Q: What are the two sequences?

A: The target is a DUF4286 domain-containing protein from Bacteroidota, possibly just one domain of it: MIVFNTTFHIDETLQDEFIEYILQEFIPMSTKSGILTSARFARIYGSNKDEGLSFAMEFQVETIELLEKWNKEESNYVYNLLMDKFKEKLVGFSTVLQTIDY

The starting binder is a nanobody: QVQLQESGGGLVQAGGSLRLSCAASGSSIDFINMGWYRQAPGKEREFVAAIDILGWTKYADSVKGRFTISRDNAKNTVYLQMNSLKPEDTAVYYCAVPRGYGRGADYWGQGTQVTVSS

Modelled complex:
């Protein structure tokens, strides 16, 4: 199982608008093809010590090859819309994780 | 396990430019975050720039607007374009696979010296 996580940082004044966009637009667009599933969106406690300016956006994907397909075919469209809406006020950092079974 | 080899360092006058390269081998960098760190004599190693698997970038405040990190996954290579160089940019520059947002990394290159003269 592959986990695709992005940590977002957004200006506090845009927090409500950002949350609404992620829930109403970004997650539905990102999962439309069924490659990314099991969306999990959360505020990161303790980050920056100034009231949760960071968020975790997590998806699951069955294989790294499927994530490559999604990244090649869909990611630019979804992230360009996100960047067009929030511009320089939003930064992100993505990480790909492989779950360890036990 | 990835191996990292930096190149492109050297001596340059203040206001000049340099482009550092980091060639990766042993593993594809397609799904690995990459970064640059630097260490000046007598100082701790510090974060310079990172680029994630989607091309999102993060910069230290001291280099923002002057340095640009990029990646060419087809060549398995990461770059640091350094413009408007200042004497305080003098350091050994390291390519790395960051362990997160701290100073630590899982893998380091050997480093390349950048010297900026006035």
């Amino acid at each position: 199982m592959i986990v695709f996580n992005t940590t977002f940082h957004i200006d506090e004044t845009l927090q409500d608008e950002f949350i609404e966009y992620i829930l109403q637009e970004f997650i539905p667009m990102s999962t439309k093809s069924g490659i990314l599933t099991s969306a999990r969106f959360a505020r990161i406690y303790g980050s920056n010590k100034d009231e949760g300016l960071s968020f975790a956006m997590e998806f699951q994907v069955e294989t790294i090859e499927l994530l490559e397909k999604w990244n090649k075919e869909e990611s630019n469209y979804v992230y360009n819309l996100l960047m067009d809406k929030f511009k320089e006020k939003l930064v992100g950092f993505s990480t790909v994780l492989q779950t360890i079974d036990y | 396990q990835v191996q990292l080899q930096e190149s492109g360092g050297g001596l340059v006058q203040a206001g000049g430019s340099l482009r550092l390269s980091c060639a990766a081998s042993g593993s594809s960098i397609d799904f690995i975050n990459m970064g640059w760190y630097r260490q000046a004599p007598g100082k701790e190693r510090e974060f310079v720039a990172a680029i994630d698997i989607l091309g999102w970038t993060k910069y230290a405040d001291s280099v923002k607007g002057r340095f640009t990190i990029s990646r060419d996954n087809a060549k398995n290579t990461v770059y640091l374009q350094m413009n408007s160089l200042k004497p305080e940019d003098t350091a050994v520059y390291y390519c790395a696979v960051p362990r997160g947002y701290g100073r630590g990394a899982d893998y380091w290159g050997q480093g390349t010296q950048v010297t900026v003269s006035s």

Q: Where is the site?

A: It spans the target's helical residues between I64 and M83, and its strand residues F4, T6 to H9 and L90 to V96. Numbering runs sequentially along each chain, with no antibody scheme. All structures and binding effects here are computed, not measured.

Q: The first round makes the replacement Y101S in the nanobody's CDR3. What happens?

A: Predicted binding is about the same, so the start remains the incumbent, the design to beat. It has no reliable placement on the target, and the small serine finds no lasting contact.

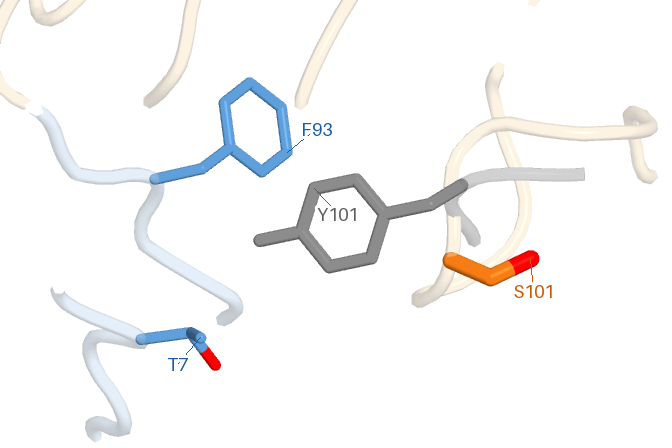
Y101S with target T7 and F93; close-ups show old side chains in gray, new ones in orange and target residues in blue. Throughout, dashed lines are the polar contacts of just the one model drawn; the discussion ignores those that don't recur across predictions.

Q: What about S28F/I53F/Y101E, one in each CDR?

A: This is a far better predicted binder and becomes the incumbent. The nanobody now has a defined position, with F53 lying against target F4, S94, T95 and V96. Neither F28 nor E101 holds a contact. A broad aromatic ring plausibly suits those strand residues, though no replacement is tested alone.

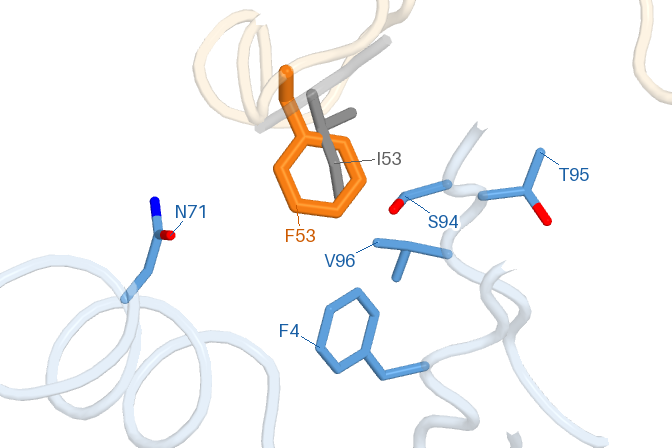
I53F with target F4, N71, S94, T95 and V96.

Q: And N33T/D52H/W56L, in CDR1 and CDR2?

A: It is predicted to bind far more weakly and cannot be placed reliably. In the incumbent, N33 and D52 both touch target F93 and hydrogen-bond to the backbone of target S94, while W56 covers target F8, Y79, M83 and L90 to G92. The variant probably disturbs polar and hydrophobic anchors together.

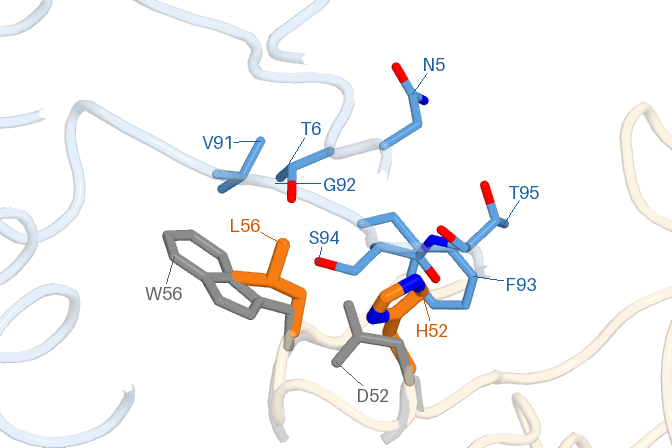
W56L and D52H, laid onto the earlier design's pose, with target N5, T6 and V91 to T95.

Q: What does D52S do alone?

A: It makes a much poorer predicted binder, again without a dependable pose. D52 hydrogen-bonds to both the backbone and the side chain of target S94. Serine is polar too, but probably lacks the reach and the paired oxygens to do that job.

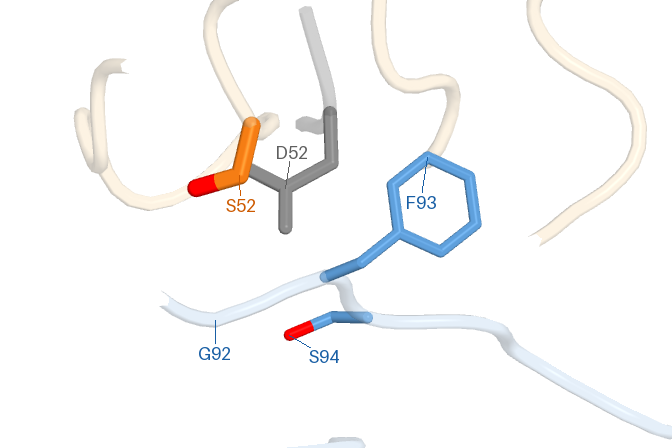
D52S with target G92, F93 and S94.

Q: How does D30N/I51L/D52Y fare?

A: The nanobody is predicted to bind much more weakly, and its placement becomes uncertain. D30N in CDR1 removes a negative charge near target E68, and I51 in CDR2 only grazes target F93. Since changing D52 alone is so costly, the bulky tyrosine there is the likeliest cause.

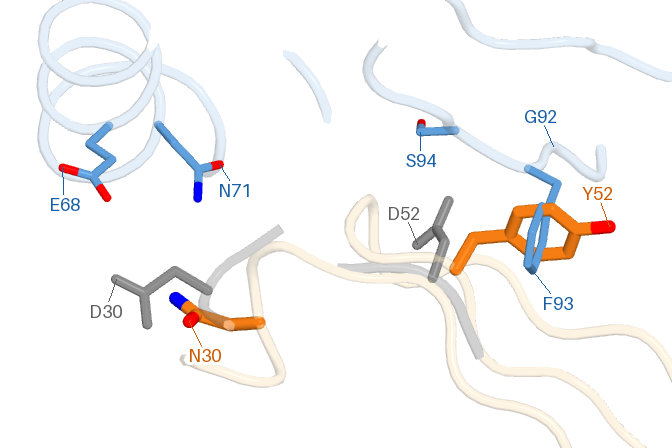
D52Y and D30N, laid onto the earlier design's pose, with target E68, N71, G92, F93 and S94.

Q: And N33L/D52V/W56V/K58V?

A: That is a far poorer predicted binder, with no trustworthy pose. Leucine and valine side chains cannot make the hydrogen bonds of N33 and D52 to target S94. Valine is also much smaller than W56, and shorter than K58, which rests on target F93 from CDR2.

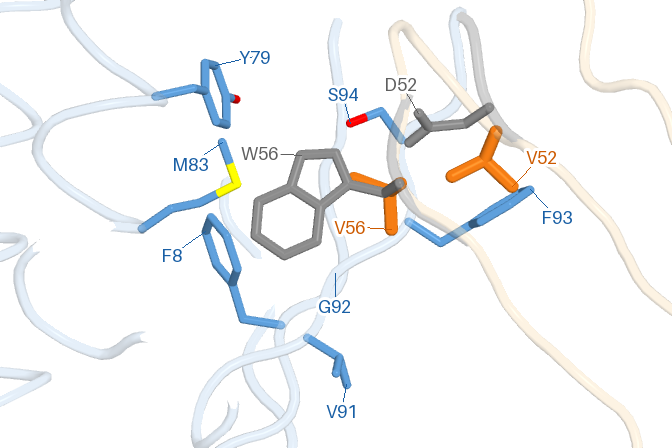
W56V and D52V, laid onto the earlier design's pose, with target F8, Y79, M83 and V91 to S94.

Q: What comes of F31L in CDR1?

A: It is predicted to bind more tightly and takes over as incumbent. L31 keeps the phenylalanine's contacts with target I64, L67, E68 and N71, giving up V96. Binder F28 now reaches target E65 and E68, and D30 touches E68, although CDR2 loses some contact with target S94 and T95. The smaller side chain may let CDR1 settle closer to the helix.

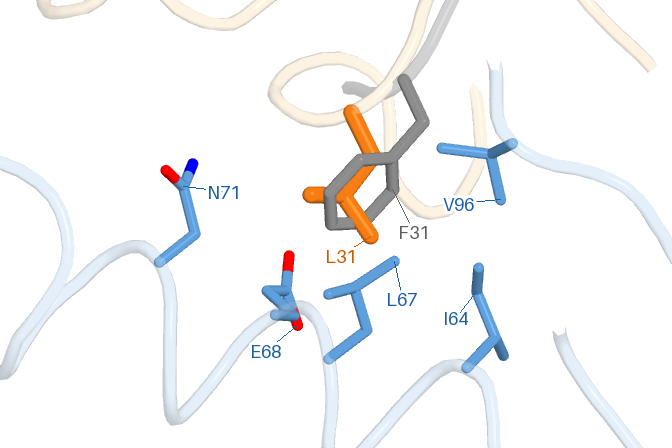
F31L with target I64, L67, E68, N71 and V96.

Q: Next is F28R/F53L/K58S. What is the result?

A: Predicted binding is far weaker, and the pose is no longer reliable. The variant removes the F28 ring from target I64, E65 and E68, the F53 ring from target F4, N71 and V96, and the K58 chain from target F93. Losing that much packing is a plausible cause.

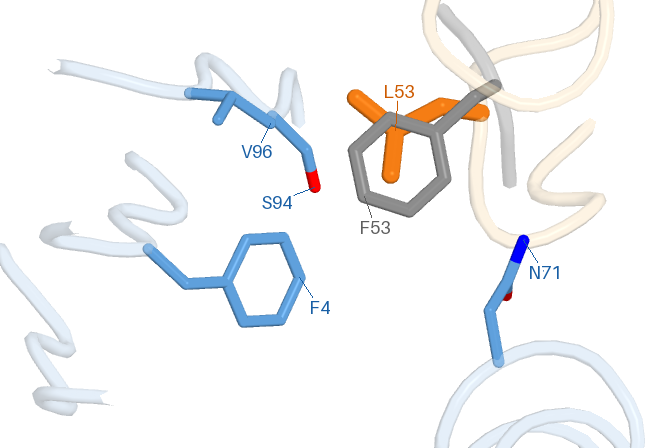
F53L with target F4, N71, S94 and V96.

Q: And F28R by itself?

A: It is a poorer predicted binder, though less drastically so. Arginine might seem suited to target E65 and E68, yet it keeps no contact, whereas phenylalanine lies against both and I64. Binder D30 also slips off E68. Packing appears to matter more here than opposite charge.

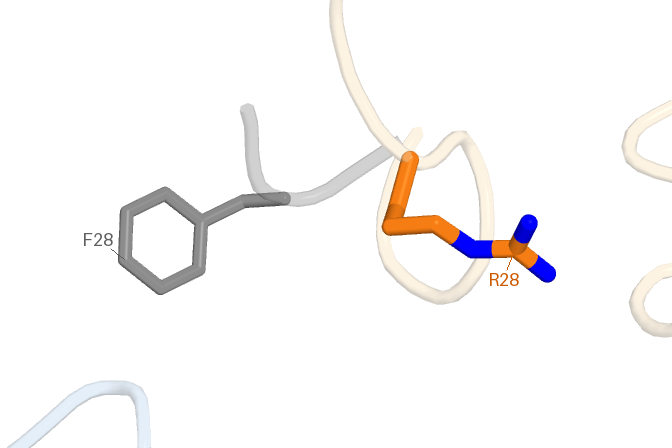
F28R, with the old binder laid onto the new pose and no target residue near enough to draw.

Q: What does L54Q in CDR2 do?

A: The variant is predicted to bind more weakly. Glutamine keeps leucine's contacts with target F4 and Y79 and adds a hydrogen bond to target S75, so the contacts alone do not explain the loss. Burying a polar amide beside aromatic rings may cost more than the bond returns.

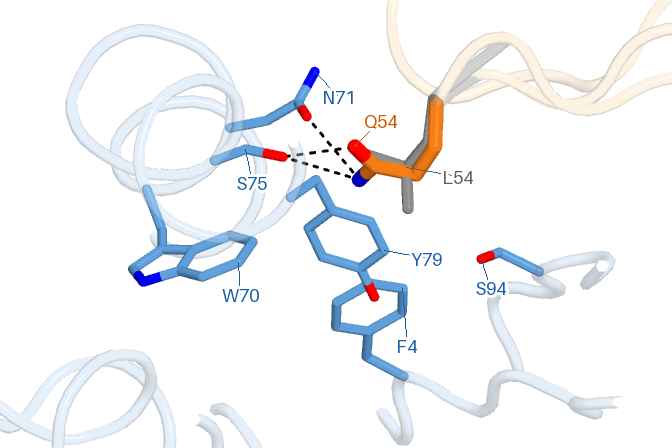
L54Q with target F4, W70, N71, S75, Y79 and S94.

Q: How about D30S/L54V/W56F/K58R?

A: This is a better predicted binder and the new incumbent. S30 replaces a like-charge encounter with target E68 by a hydrogen bond, and its backbone bonds to target N71. V54 still meets target F4 and Y79. F56 keeps target M83 and L90 to G92, trading F93 for F8 and Y79. R58 holds no contact, and binder N33, A50 and D52 also leave F93, while F53 regains target S94 and T95. Relieving the repulsion probably helps, but the credit cannot be divided.

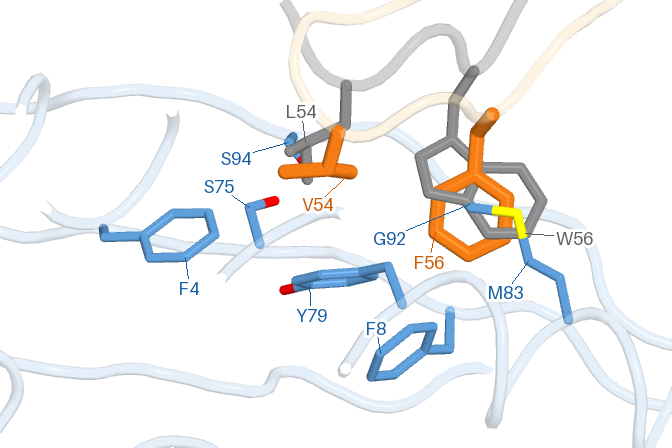
W56F and L54V with target F4, F8, S75, Y79, M83, G92 and S94.

Q: What follows from F28D/N33T/V54R/F56W?

A: It is predicted to bind far more weakly, with no dependable placement. D28 would put an acid near target E65 and E68, and R54 a charge against target F4 and Y79. T33 may miss the bond to target S94. Earlier incumbents carry W56, so it is a less likely culprit.

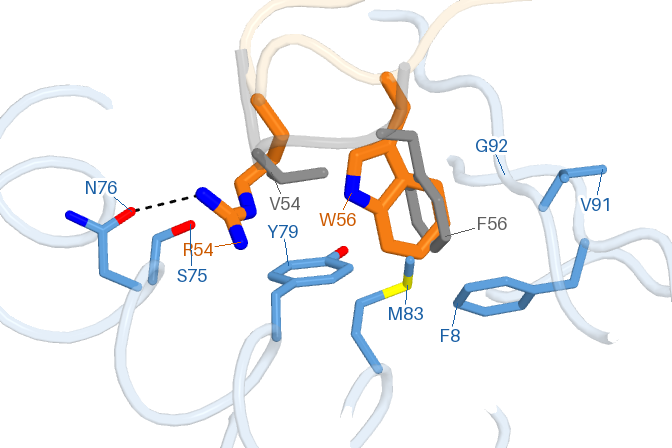
F56W and V54R with target F8, S75, N76, Y79, M83, V91 and G92.

Q: And I29L/D52G/F53L/G55E?

A: The result is a much poorer predicted binder. G52 has no side chain to bond to target S94, and L53 keeps target F4 and S94 but loses T95 and V96. Binder S30 also loses its bond to target E68. L29 brushes E68 as isoleucine does, and E55 skims target N76 and N80 instead of M83. The weakened hold on the strand probably matters most.

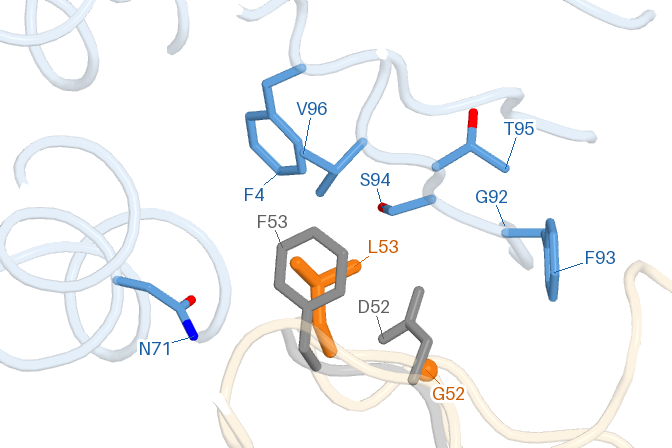
F53L and D52G with target F4, N71 and G92 to V96.

Q: What happens with S30Q/V54M/F56M?

A: Predicted binding is much weaker, and the nanobody cannot be positioned with confidence. Glutamine may be too long to repeat serine's bond to target E68. The methionines are hydrophobic, but their flexible chains may fit around target Y79 less well than a compact valine and a flat ring.

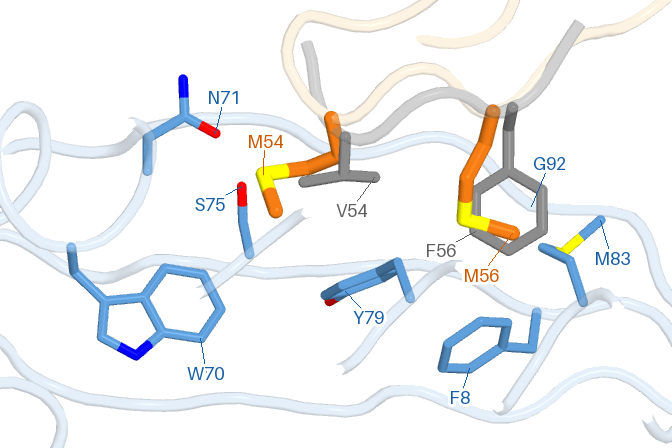
F56M and V54M with target F8, W70, N71, S75, Y79, M83 and G92.

Q: What about P98V/G100D/R103L, all in CDR3?

A: It is predicted to bind more tightly and becomes the incumbent. None of the old residues holds a contact, but V98 now sits against target F93 and D100 grazes it; L103 stays clear. Binder N33 and D52 return to F93, and R58 hydrogen-bonds to the backbone of target G92. The changes together may reshape the loop to help enclose F93.

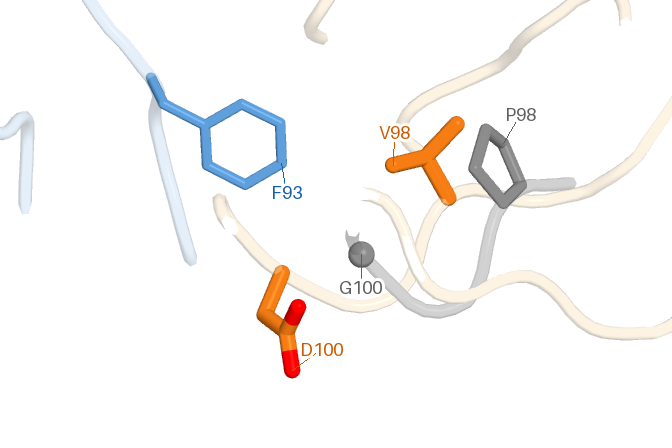
P98V and G100D with target F93.

Q: How does L31I/V54L/F56I turn out?

A: It is a far poorer predicted binder. I56 keeps only target Y79, M83 and G92, losing T6, F8, L90 and V91. I31 exchanges target L67 and N71 for V96, while L54 adds target S94. Hydrogen bonds from binder S30 to N71 and R58 to G92 disappear too. Shape seems to count as well as hydrophobicity.

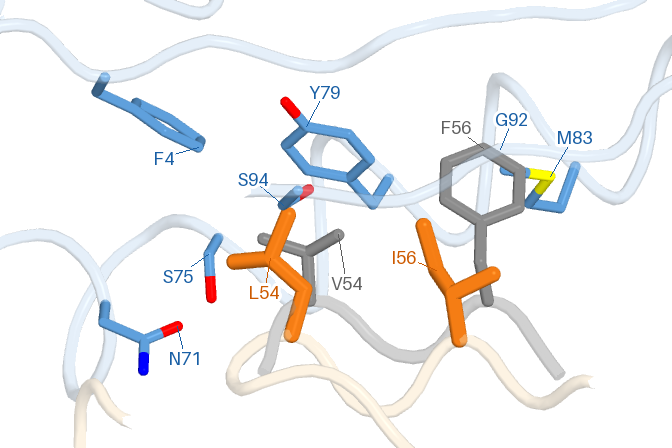
F56I and V54L with target F4, N71, S75, Y79, M83, G92 and S94.

Q: And I29R/F56W/E101T?

A: This variant is predicted to bind much more weakly. E101 in the incumbent touches target H9 and F93 and hydrogen-bonds to H9; the shorter threonine keeps none of this. W56 trades target T6 for L82 and F93, and R29 only brushes target E68, like isoleucine. Binder F28 leaves E68, N33 leaves F93, and R58 loses its bond to G92. Losing E101 may contribute, but its effect is not isolated.

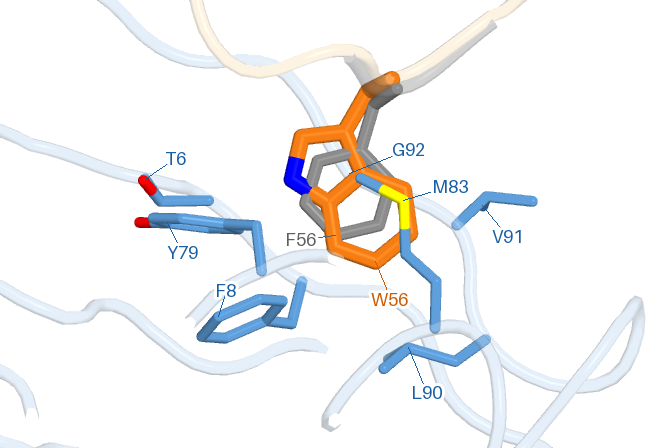
F56W with target T6, F8, Y79, M83, L90, V91 and G92.

Q: Which design is best overall?

A: The one formed by P98V/G100D/R103L, which also carries S28F/I53F/Y101E, F31L and D30S/L54V/W56F/K58R. It is a far better predicted binder than the start, with a confidently modelled interface: QVQLQESGGGLVQAGGSLRLSCAASGSFISLINMGWYRQAPGKEREFVAAIDFVGFTRYADSVKGRFTISRDNAKNTVYLQMNSLKPEDTAVYYCAVVRDEGLGADYWGQGTQVTVSS

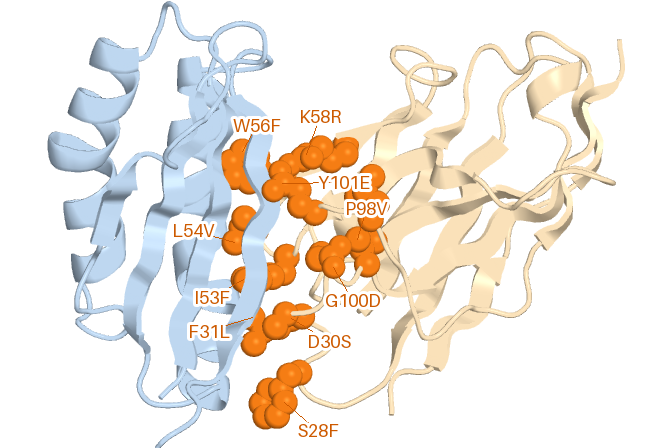
The whole final complex, with the target pale blue, the binder pale orange and side chains that differ from the start as orange spheres.

Q: What does this target want from a binder?

A: The predictions favor a CDR2 with aspartate at 52 bonding to target S94, phenylalanine at 53 over F4 and V96, a valine or leucine at 54, and an aromatic ring at 56 across F8, Y79, M83 and L90 to G92. In CDR1, they favor F28 and L31 against the target helix around I64 and E68, a small neutral S30 bonding to E68, and N33 bonding to the S94 backbone. Binder V98 and E101 add contact with target F93, while E101 bonds to H9 and R58 to G92.

Single replacements argue against serine at 52, arginine at 28, glutamine at 54 and the bulkier phenylalanine at 31. Less certainly, since these come only in combinations, the predictions discourage other residues at 33 and 52, leucine at 53, non-aromatic side chains at 56 and acids beside target E68.